Q: The target is the mannose-6-phosphate isomerase-like protein (cupin superfamily) from Rhizobium skierniewicense: MIIVAEEDMRREEATPHGKIGMSTAFRMTADIPNRTMEFRKRILHSGSAIGTHPIDHDEVYYVVSGEGEVHSNDQTSFLGAGMMAYLYSGDTVGIRQIGETPLELIISYPLANLVFD

The starting nanobody, numbered sequentially rather than by an antibody scheme, is: QVKLQESGGGLVQPGESLTLSCAVSVRTFSSYDLGWYRQAPGKQREMVASISYDGDTFYLDSVKGRFTVSRDNTKNTVKLQMNSLKPEDTAIYYCNAQRDTPARFLDYWGQGTQVTVSS

This is the structural model for those sequences.
Amino acid sequence: MIIVAEEDMRREEATPHGKIGMSTAFRMTADIPNRTMEFRKRILHSGSAIGTHPIDHDEVYYVVSGEGEVHSNDQTSFLGAGMMAYLYSGDTVGIRQIGETPLELIISYPLANLVFD
Amino acid sequence: QVKLQESGGGLVQPGESLTLSCAVSVRTFSSYDLGWYRQAPGKQREMVASISYDGDTFYLDSVKGRFTVSRDNTKNTVKLQMNSLKPEDTAIYYCNAQRDTPARFLDYWGQGTQVTVSS
């Protein structure tokens, strides 16, 4: 059993996939040996977005707090606290922060191969 | 071994310019995102500018229009042109090289170079 605290993983950086504003990233599983899945937290600050990009794995976005506009191919939908979007391999996906508060996301996906550290 | 080496820091007057440079010794430099961060005494480190592997740029609002980040994939260098420097730009400036893939996060930092803008 390995326990990771988010305060040890905090990094302020521009959003992935287009640098559309600022985010706080927590790559919770980055240092776990032999992991078969990723688990990440990201806070999208006001006006920021993860730009649309193709994915080659299934992926989930779960909203801890705040509100977002999730994109999958030609579809756009609201995503708020306690909601999850399931995103399919082969799709083009992204998410934009909306509303008055930062968007706190959990992002998780399987790995195709084991990652040895 | 991966090495990042900053150069070009120094003491300048308000309104003057400096160019920071960072030599990055990684195998596939063109696949890395590159950035400049700064830290003033008693403050948290902040992103100043970044340039992605495909050329997208980001700037801290307080430096937009004054600072320009660029990369040279043939020389494995990233540069920060700093124009119209102000006393609030005084900090240690750090070069960063990052490669974030679904399965792997690589994150490398330089030792930093001091920039001082006198009042």

A: Every structure and outcome discussed here is a computational prediction, not a measurement.

Q: What does D33→R do in the nanobody's CDR1, where the aspartate forms a salt bridge with the target's K19?

A: Predicted affinity is far lower, and the mutant has no reliable placement on the target. Reversing the charge puts a positive side chain next to a lysine, which probably turns attraction into repulsion. The starting design remains the template, the best sequence so far and the one on which each mutant is built.

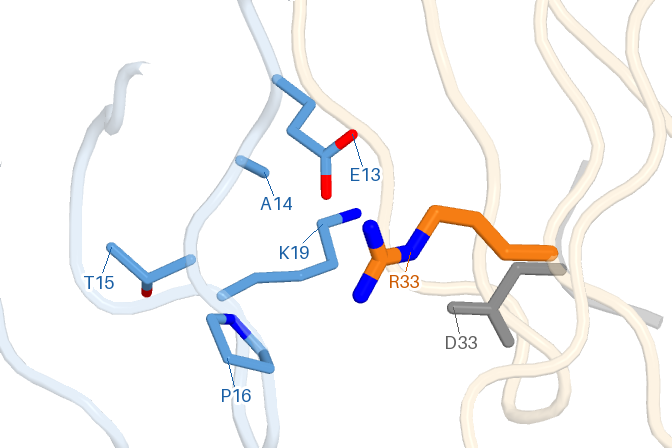
D33→R, with the old side chain gray, the new one orange, and target residues E13, A14, T15, P16 and K19 blue. Each close-up shows one of several predicted models, with close polar atoms joined by dashes; the text goes by what most predictions agree on, which may be fewer bonds.

Q: How about F58→Q, F105→Q and D107→W together?

A: In CDR2, F58 lies against the target's A14, K19, G21 and M22. In CDR3, F105 rests on the target's R11 and R27, and D107 pairs its charge with R11. This mutant underperforms by a wide margin in silico, leaving its binding mode uncertain. Losing the aromatic surfaces or the salt bridge could explain that, but the effects cannot be separated.

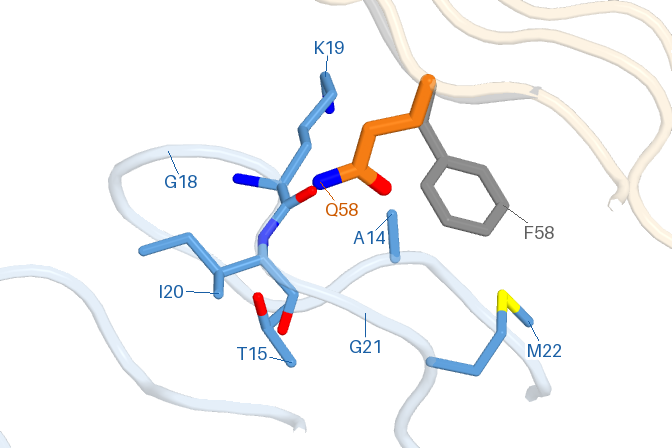
F58→Q, overlaid on the template's pose, near target residues A14, K19, G21 and M22.

Q: S50 in CDR2 only grazes the target's A14 and K19. What happens with S50→T?

A: Predicted binding is much weaker, and no convincing complex emerges. Threonine keeps the hydroxyl and adds just a methyl group, so there may be little room for a branch here. The serine's light contacts do not explain so large an effect.

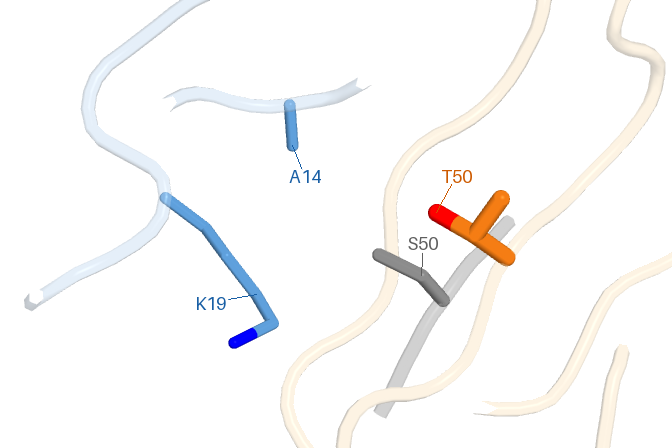
S50→T beside target residues A14 and K19.

Q: And F105→R alone, replacing the ring that sits on the target's R11 and R27?

A: That gives far lower predicted affinity, with no dependable docked arrangement. A neutral aromatic ring can lie along arginine side chains without electrostatic cost, whereas another arginine probably brings unwelcome charge to an already positive patch.

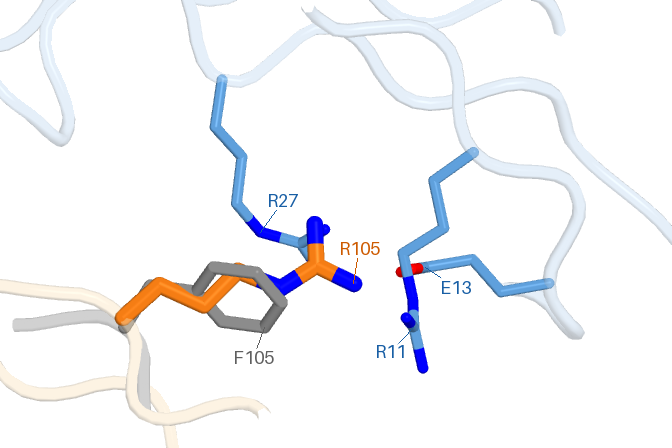
F105→R, superposed on the template's pose, with target residues R11, E13 and R27.

Q: What about combining P102→L, R104→K and F105→I in CDR3?

A: P102 touches the target's H57 and Y109 and has a backbone hydrogen bond with Y109. R104 brushes the target's R35, while F105 lies on its R11 and R27. The combination underperforms heavily in silico and cannot be placed with confidence. Losing proline's rigidity or phenylalanine's flat face might matter, though no single substitution can be blamed.

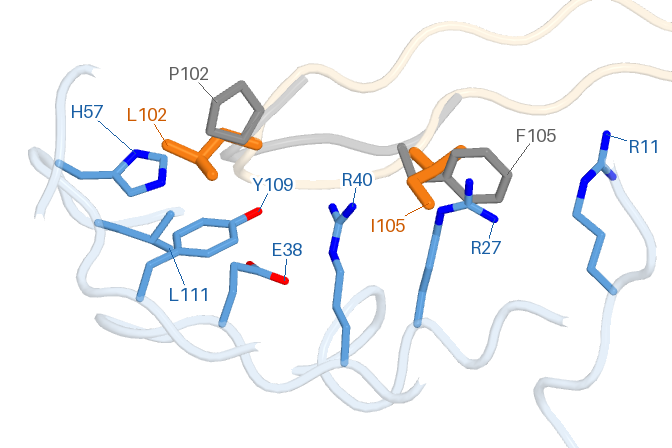
P102→L and F105→I, laid onto the template's pose, among target residues including R11, R27, H57 and Y109.

Q: The nanobody's T101 has a backbone hydrogen bond with the target's R40. How does T101→K fare?

A: Predicted affinity is about the same, so the template keeps threonine. The lysine only skims the target's R40 and D117. Elsewhere, the nanobody's Q98 gains a hydrogen bond to target E13, P102 loses its bond with target Y109, and F105 trades target R11 for A30. These gains and losses may roughly cancel.

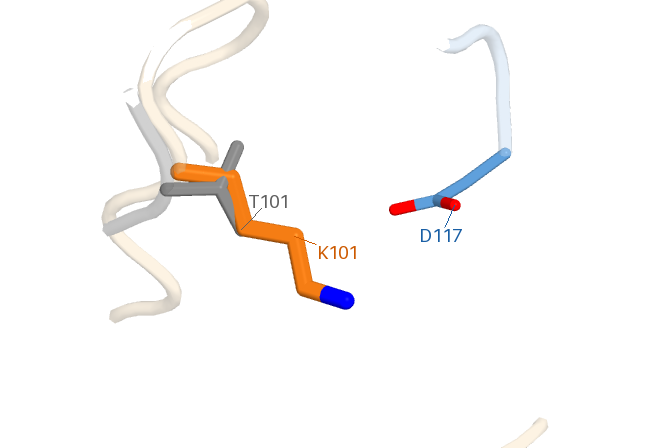
T101→K with target residue D117.

Q: What follows from P102→F, at the proline that meets the target's H57 and Y109?

A: Predicted binding is stronger, and this mutant becomes the template. F102 still contacts both residues, though without the backbone hydrogen bond. The nanobody's D56 now touches target G18, Q98 bonds to target E13, and F105 leaves target R11. A phenyl ring plausibly suits the aromatic histidine and tyrosine, although the shifts elsewhere may contribute.

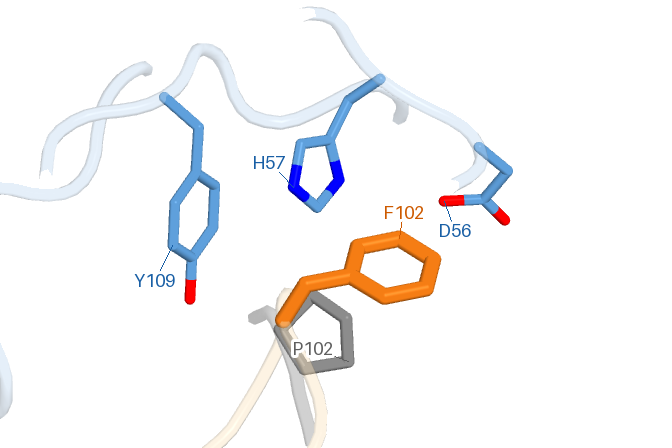
P102→F near the target's D56, H57 and Y109.

Q: On that template, what does D33→M do to the residue paired with the target's K19?

A: It makes predicted binding far weaker, with no trustworthy pose. Methionine is neutral, so repulsion of the kind arginine might cause is not needed to explain a loss here. Both substitutions remove the carboxylate, which suggests that the salt bridge itself matters.

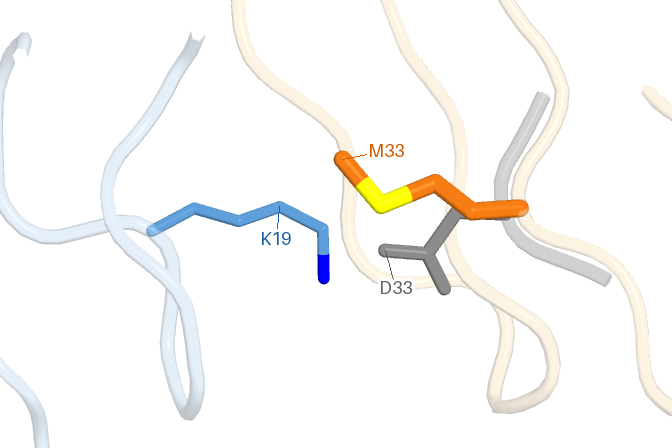
D33→M next to target residue K19.

Q: Q98 in CDR3 now hydrogen-bonds to the target's E13. What is the result of Q98→I?

A: The mutant outperforms the template in silico, so I98 is carried forward alongside F102. The isoleucine gives up the bond to E13 and settles against the target's R11. Arginine has a hydrocarbon stretch beneath its charged tip, and covering it may be worth more than a hydrogen bond that competes with water.

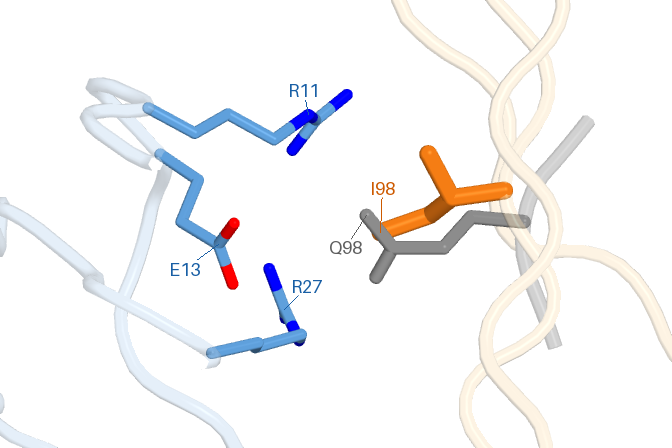
Q98→I with target residues R11, E13 and R27.

Q: How do S50→Y, F102→N and A103→E work out together?

A: In this template S50 rests against target K19, F102 lies on target H57 and Y109, and A103 has a backbone hydrogen bond with target R35. Predicted affinity is much lower, and the complex is poorly defined. Tyrosine could crowd position 50, as threonine may, but the lost ring at 102 or the added charge at 103 could also be responsible.

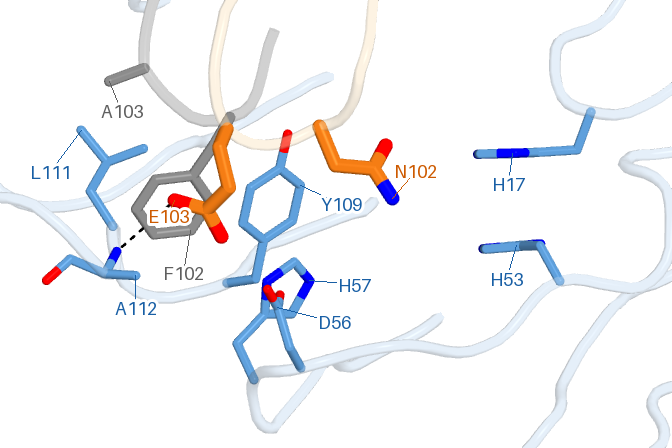
F102→N and A103→E, with target residues including H57, Y109 and L111.

Q: And I51→V with F102→M and D107→Q?

A: I51 in CDR2 makes only glancing contact with target K19, F102 meets target H57 and Y109, and D107 forms the salt bridge with target R11. In silico this mutant greatly underperforms, finding no clear position on the target. Glutamine cannot reproduce aspartate's charge pairing, which makes it a plausible cause, but the other substitutions are not ruled out.

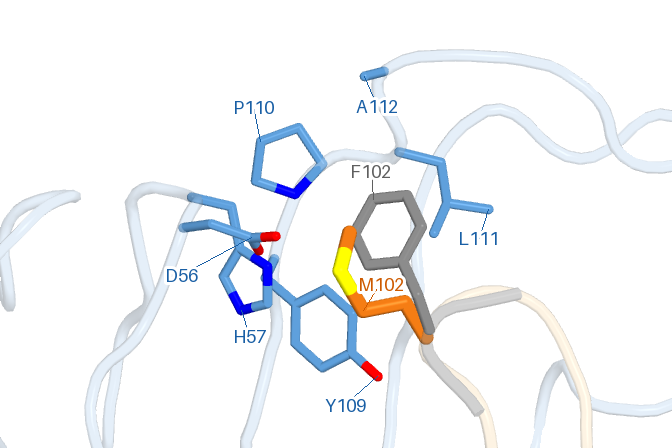
F102→M, overlaid on the template's pose, near target residues including H57, Y109 and P110.

Q: What comes of R99→Y, F102→P and A103→P in CDR3?

A: R99 has no persistent target contact, F102 sits on target H57 and Y109, and A103 makes the backbone bond with target R35. Predicted affinity is higher, and all three substitutions enter the template.

Y99 likewise has no steady partner. The restored P102 now touches target E38, while P103 keeps the R35 bond and reaches target L114. The nanobody's D100 and D107 add packing against target R27 and R11 respectively, and R104 loses contact with target D117. Adjacent prolines may stiffen the loop in a suitable shape, and removing an arginine may ease the approach to a positive surface, but neither effect is isolated.

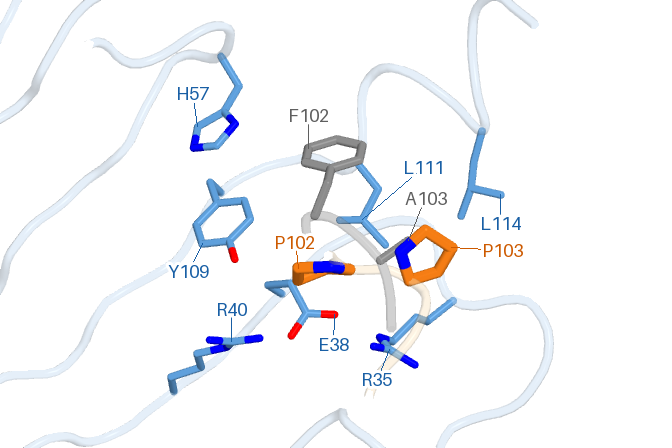
F102→P and A103→P among target residues including R35, E38, Y109 and L114.

Q: With the nanobody's I98 lying against the target's R11, what does I98→L change?

A: Predicted binding is essentially unchanged, and I98 stays. Leucine makes the same contact, which suggests that a hydrophobic side chain of this size matters more than exactly where it branches.

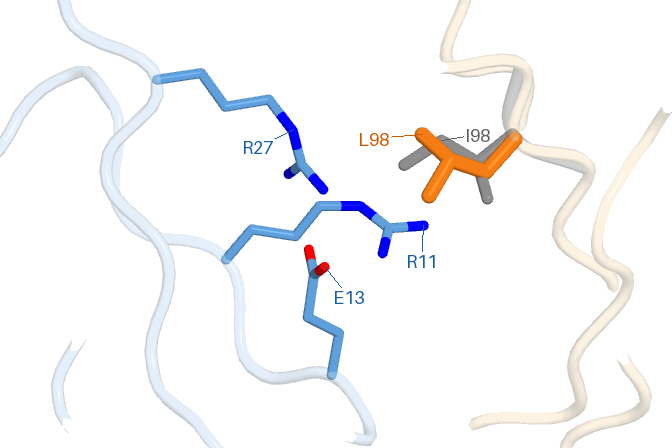
I98→L beside target residues R11, E13 and R27.

Q: The nanobody's D107 both presses against target R11 and forms a salt bridge with it. What about D107→P?

A: Predicted affinity is far lower, and no reliable complex forms in the model. Proline removes the negative charge and also restricts the backbone, so either could be at fault.

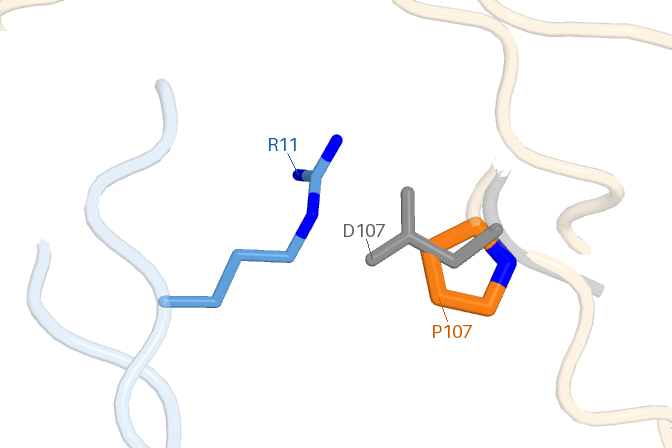
D107→P, placed on the template's pose, with target residue R11.

Q: And D107→T, at that same partner of target R11?

A: Here too predicted binding is much weaker, with the pose unresolved. Threonine can hydrogen-bond and lacks proline's ring constraint, yet it does not stand in for aspartate. The missing charge is the simplest shared explanation, and it also fits the combined mutants carrying tryptophan or glutamine here.

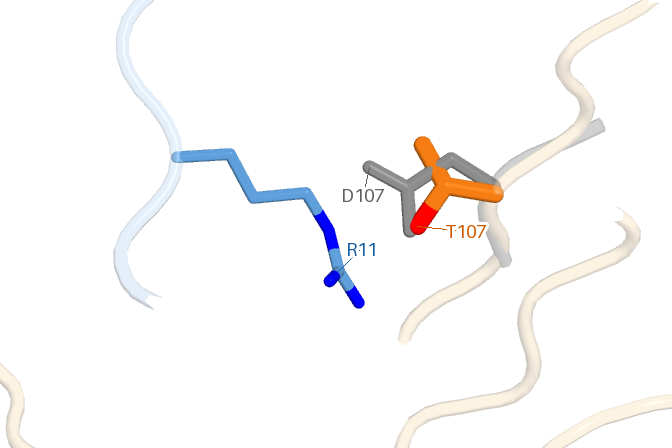
D107→T, superposed on the template's pose, beside target residue R11.

Q: N96, at the base of CDR3, hydrogen-bonds to the target's R11. How does N96→Y do?

A: It underperforms substantially in silico. The tyrosine scarcely reaches R11, and although the nanobody's W109 gains contact with that arginine, D107 loses its packing there. The bulky ring probably disturbs the arrangement around R11 as well as costing the hydrogen bond.

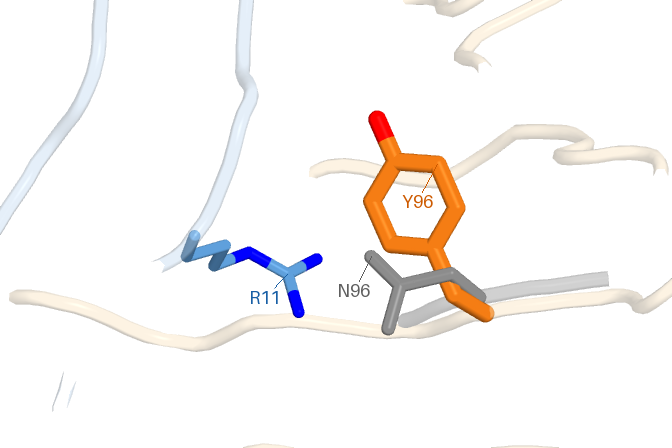
N96→Y with target residue R11.

Q: What happens with D56→Y, T57→Q and D100→Y?

A: In CDR2, D56 touches target G18 and T57 grazes target K19. In CDR3, D100 lies against target R27 and forms salt bridges with it and target R40. Predicted affinity is far lower, with no credible placement. Losing the acid between those arginines is a likely contributor, although D100→Y is not tested alone.

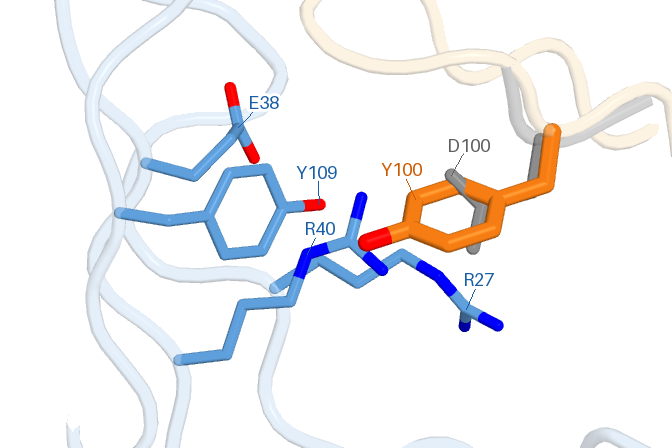
D100→Y, laid onto the template's pose, with target residues R27, E38, R40 and Y109.

Q: How about S52→D, R104→I and F105→H?

A: S52 in CDR2 rests on target K19, R104 brushes target R35, and F105 covers target R27 and A30. Predicted binding is weaker, so the template stands. D52 forms a salt bridge with K19, but the nanobody's D33 loses its own, S50 stops packing against that lysine, and M47 loses target A14. I104 still only skims R35, and H105 keeps A30 but not R27. The new acid may compete with D33 for the lysine instead of adding to its hold, though the smaller, more polar ring at 105 could also contribute.

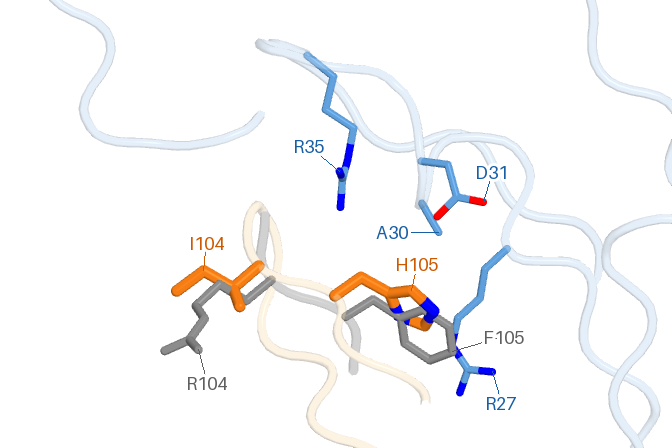
F105→H and R104→I near target residues R27, A30, D31 and R35.

Q: Which design comes out best overall?

A: It is the template carrying Q98→I, R99→Y and A103→P, with position 102 back at its original proline. Its predicted affinity is far higher than the starting design's, and its interface is modelled with confidence.

Its sequence is: QVKLQESGGGLVQPGESLTLSCAVSVRTFSSYDLGWYRQAPGKQREMVASISYDGDTFYLDSVKGRFTVSRDNTKNTVKLQMNSLKPEDTAIYYCNAIYDTPPRFLDYWGQGTQVTVSS

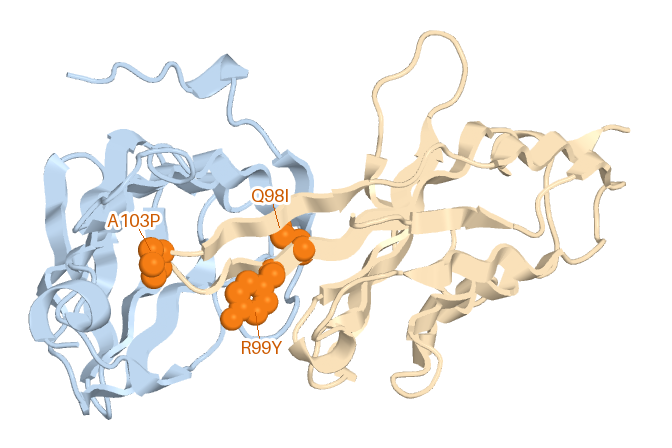
The whole final complex, with the target pale blue, the nanobody pale orange, and side chains that differ from the start as orange spheres.

Q: So what does this target want from a binder?

A: The predictions favor well-placed acids facing its basic residues: the nanobody's D33 against target K19, D107 against target R11, and D100 against target R27 and R40. Single substitutions support the first two, while the case for D100 rests on its contacts and a combined mutant.

Around those charges they favor close packing. Target R11 is suited by the nanobody's small, polar N96 and an isoleucine or leucine at 98. Target K19 is flanked by the nanobody's serines at 50 and 52, while F58 and the framework's M47 cover the patch at target A14 and M22. A neutral aromatic ring at 105 suits target R27 and A30. At the CDR3 tip, phenylalanine at 102 is favored in one setting, but prolines at 102 and 103 together with Y99 do better in silico.

The predictions argue against neutralizing or reversing the key acids, enlarging the side chains at 50 or 96, and putting positive charge at 105. They also suggest caution with any new salt bridge that takes its partner from an existing one.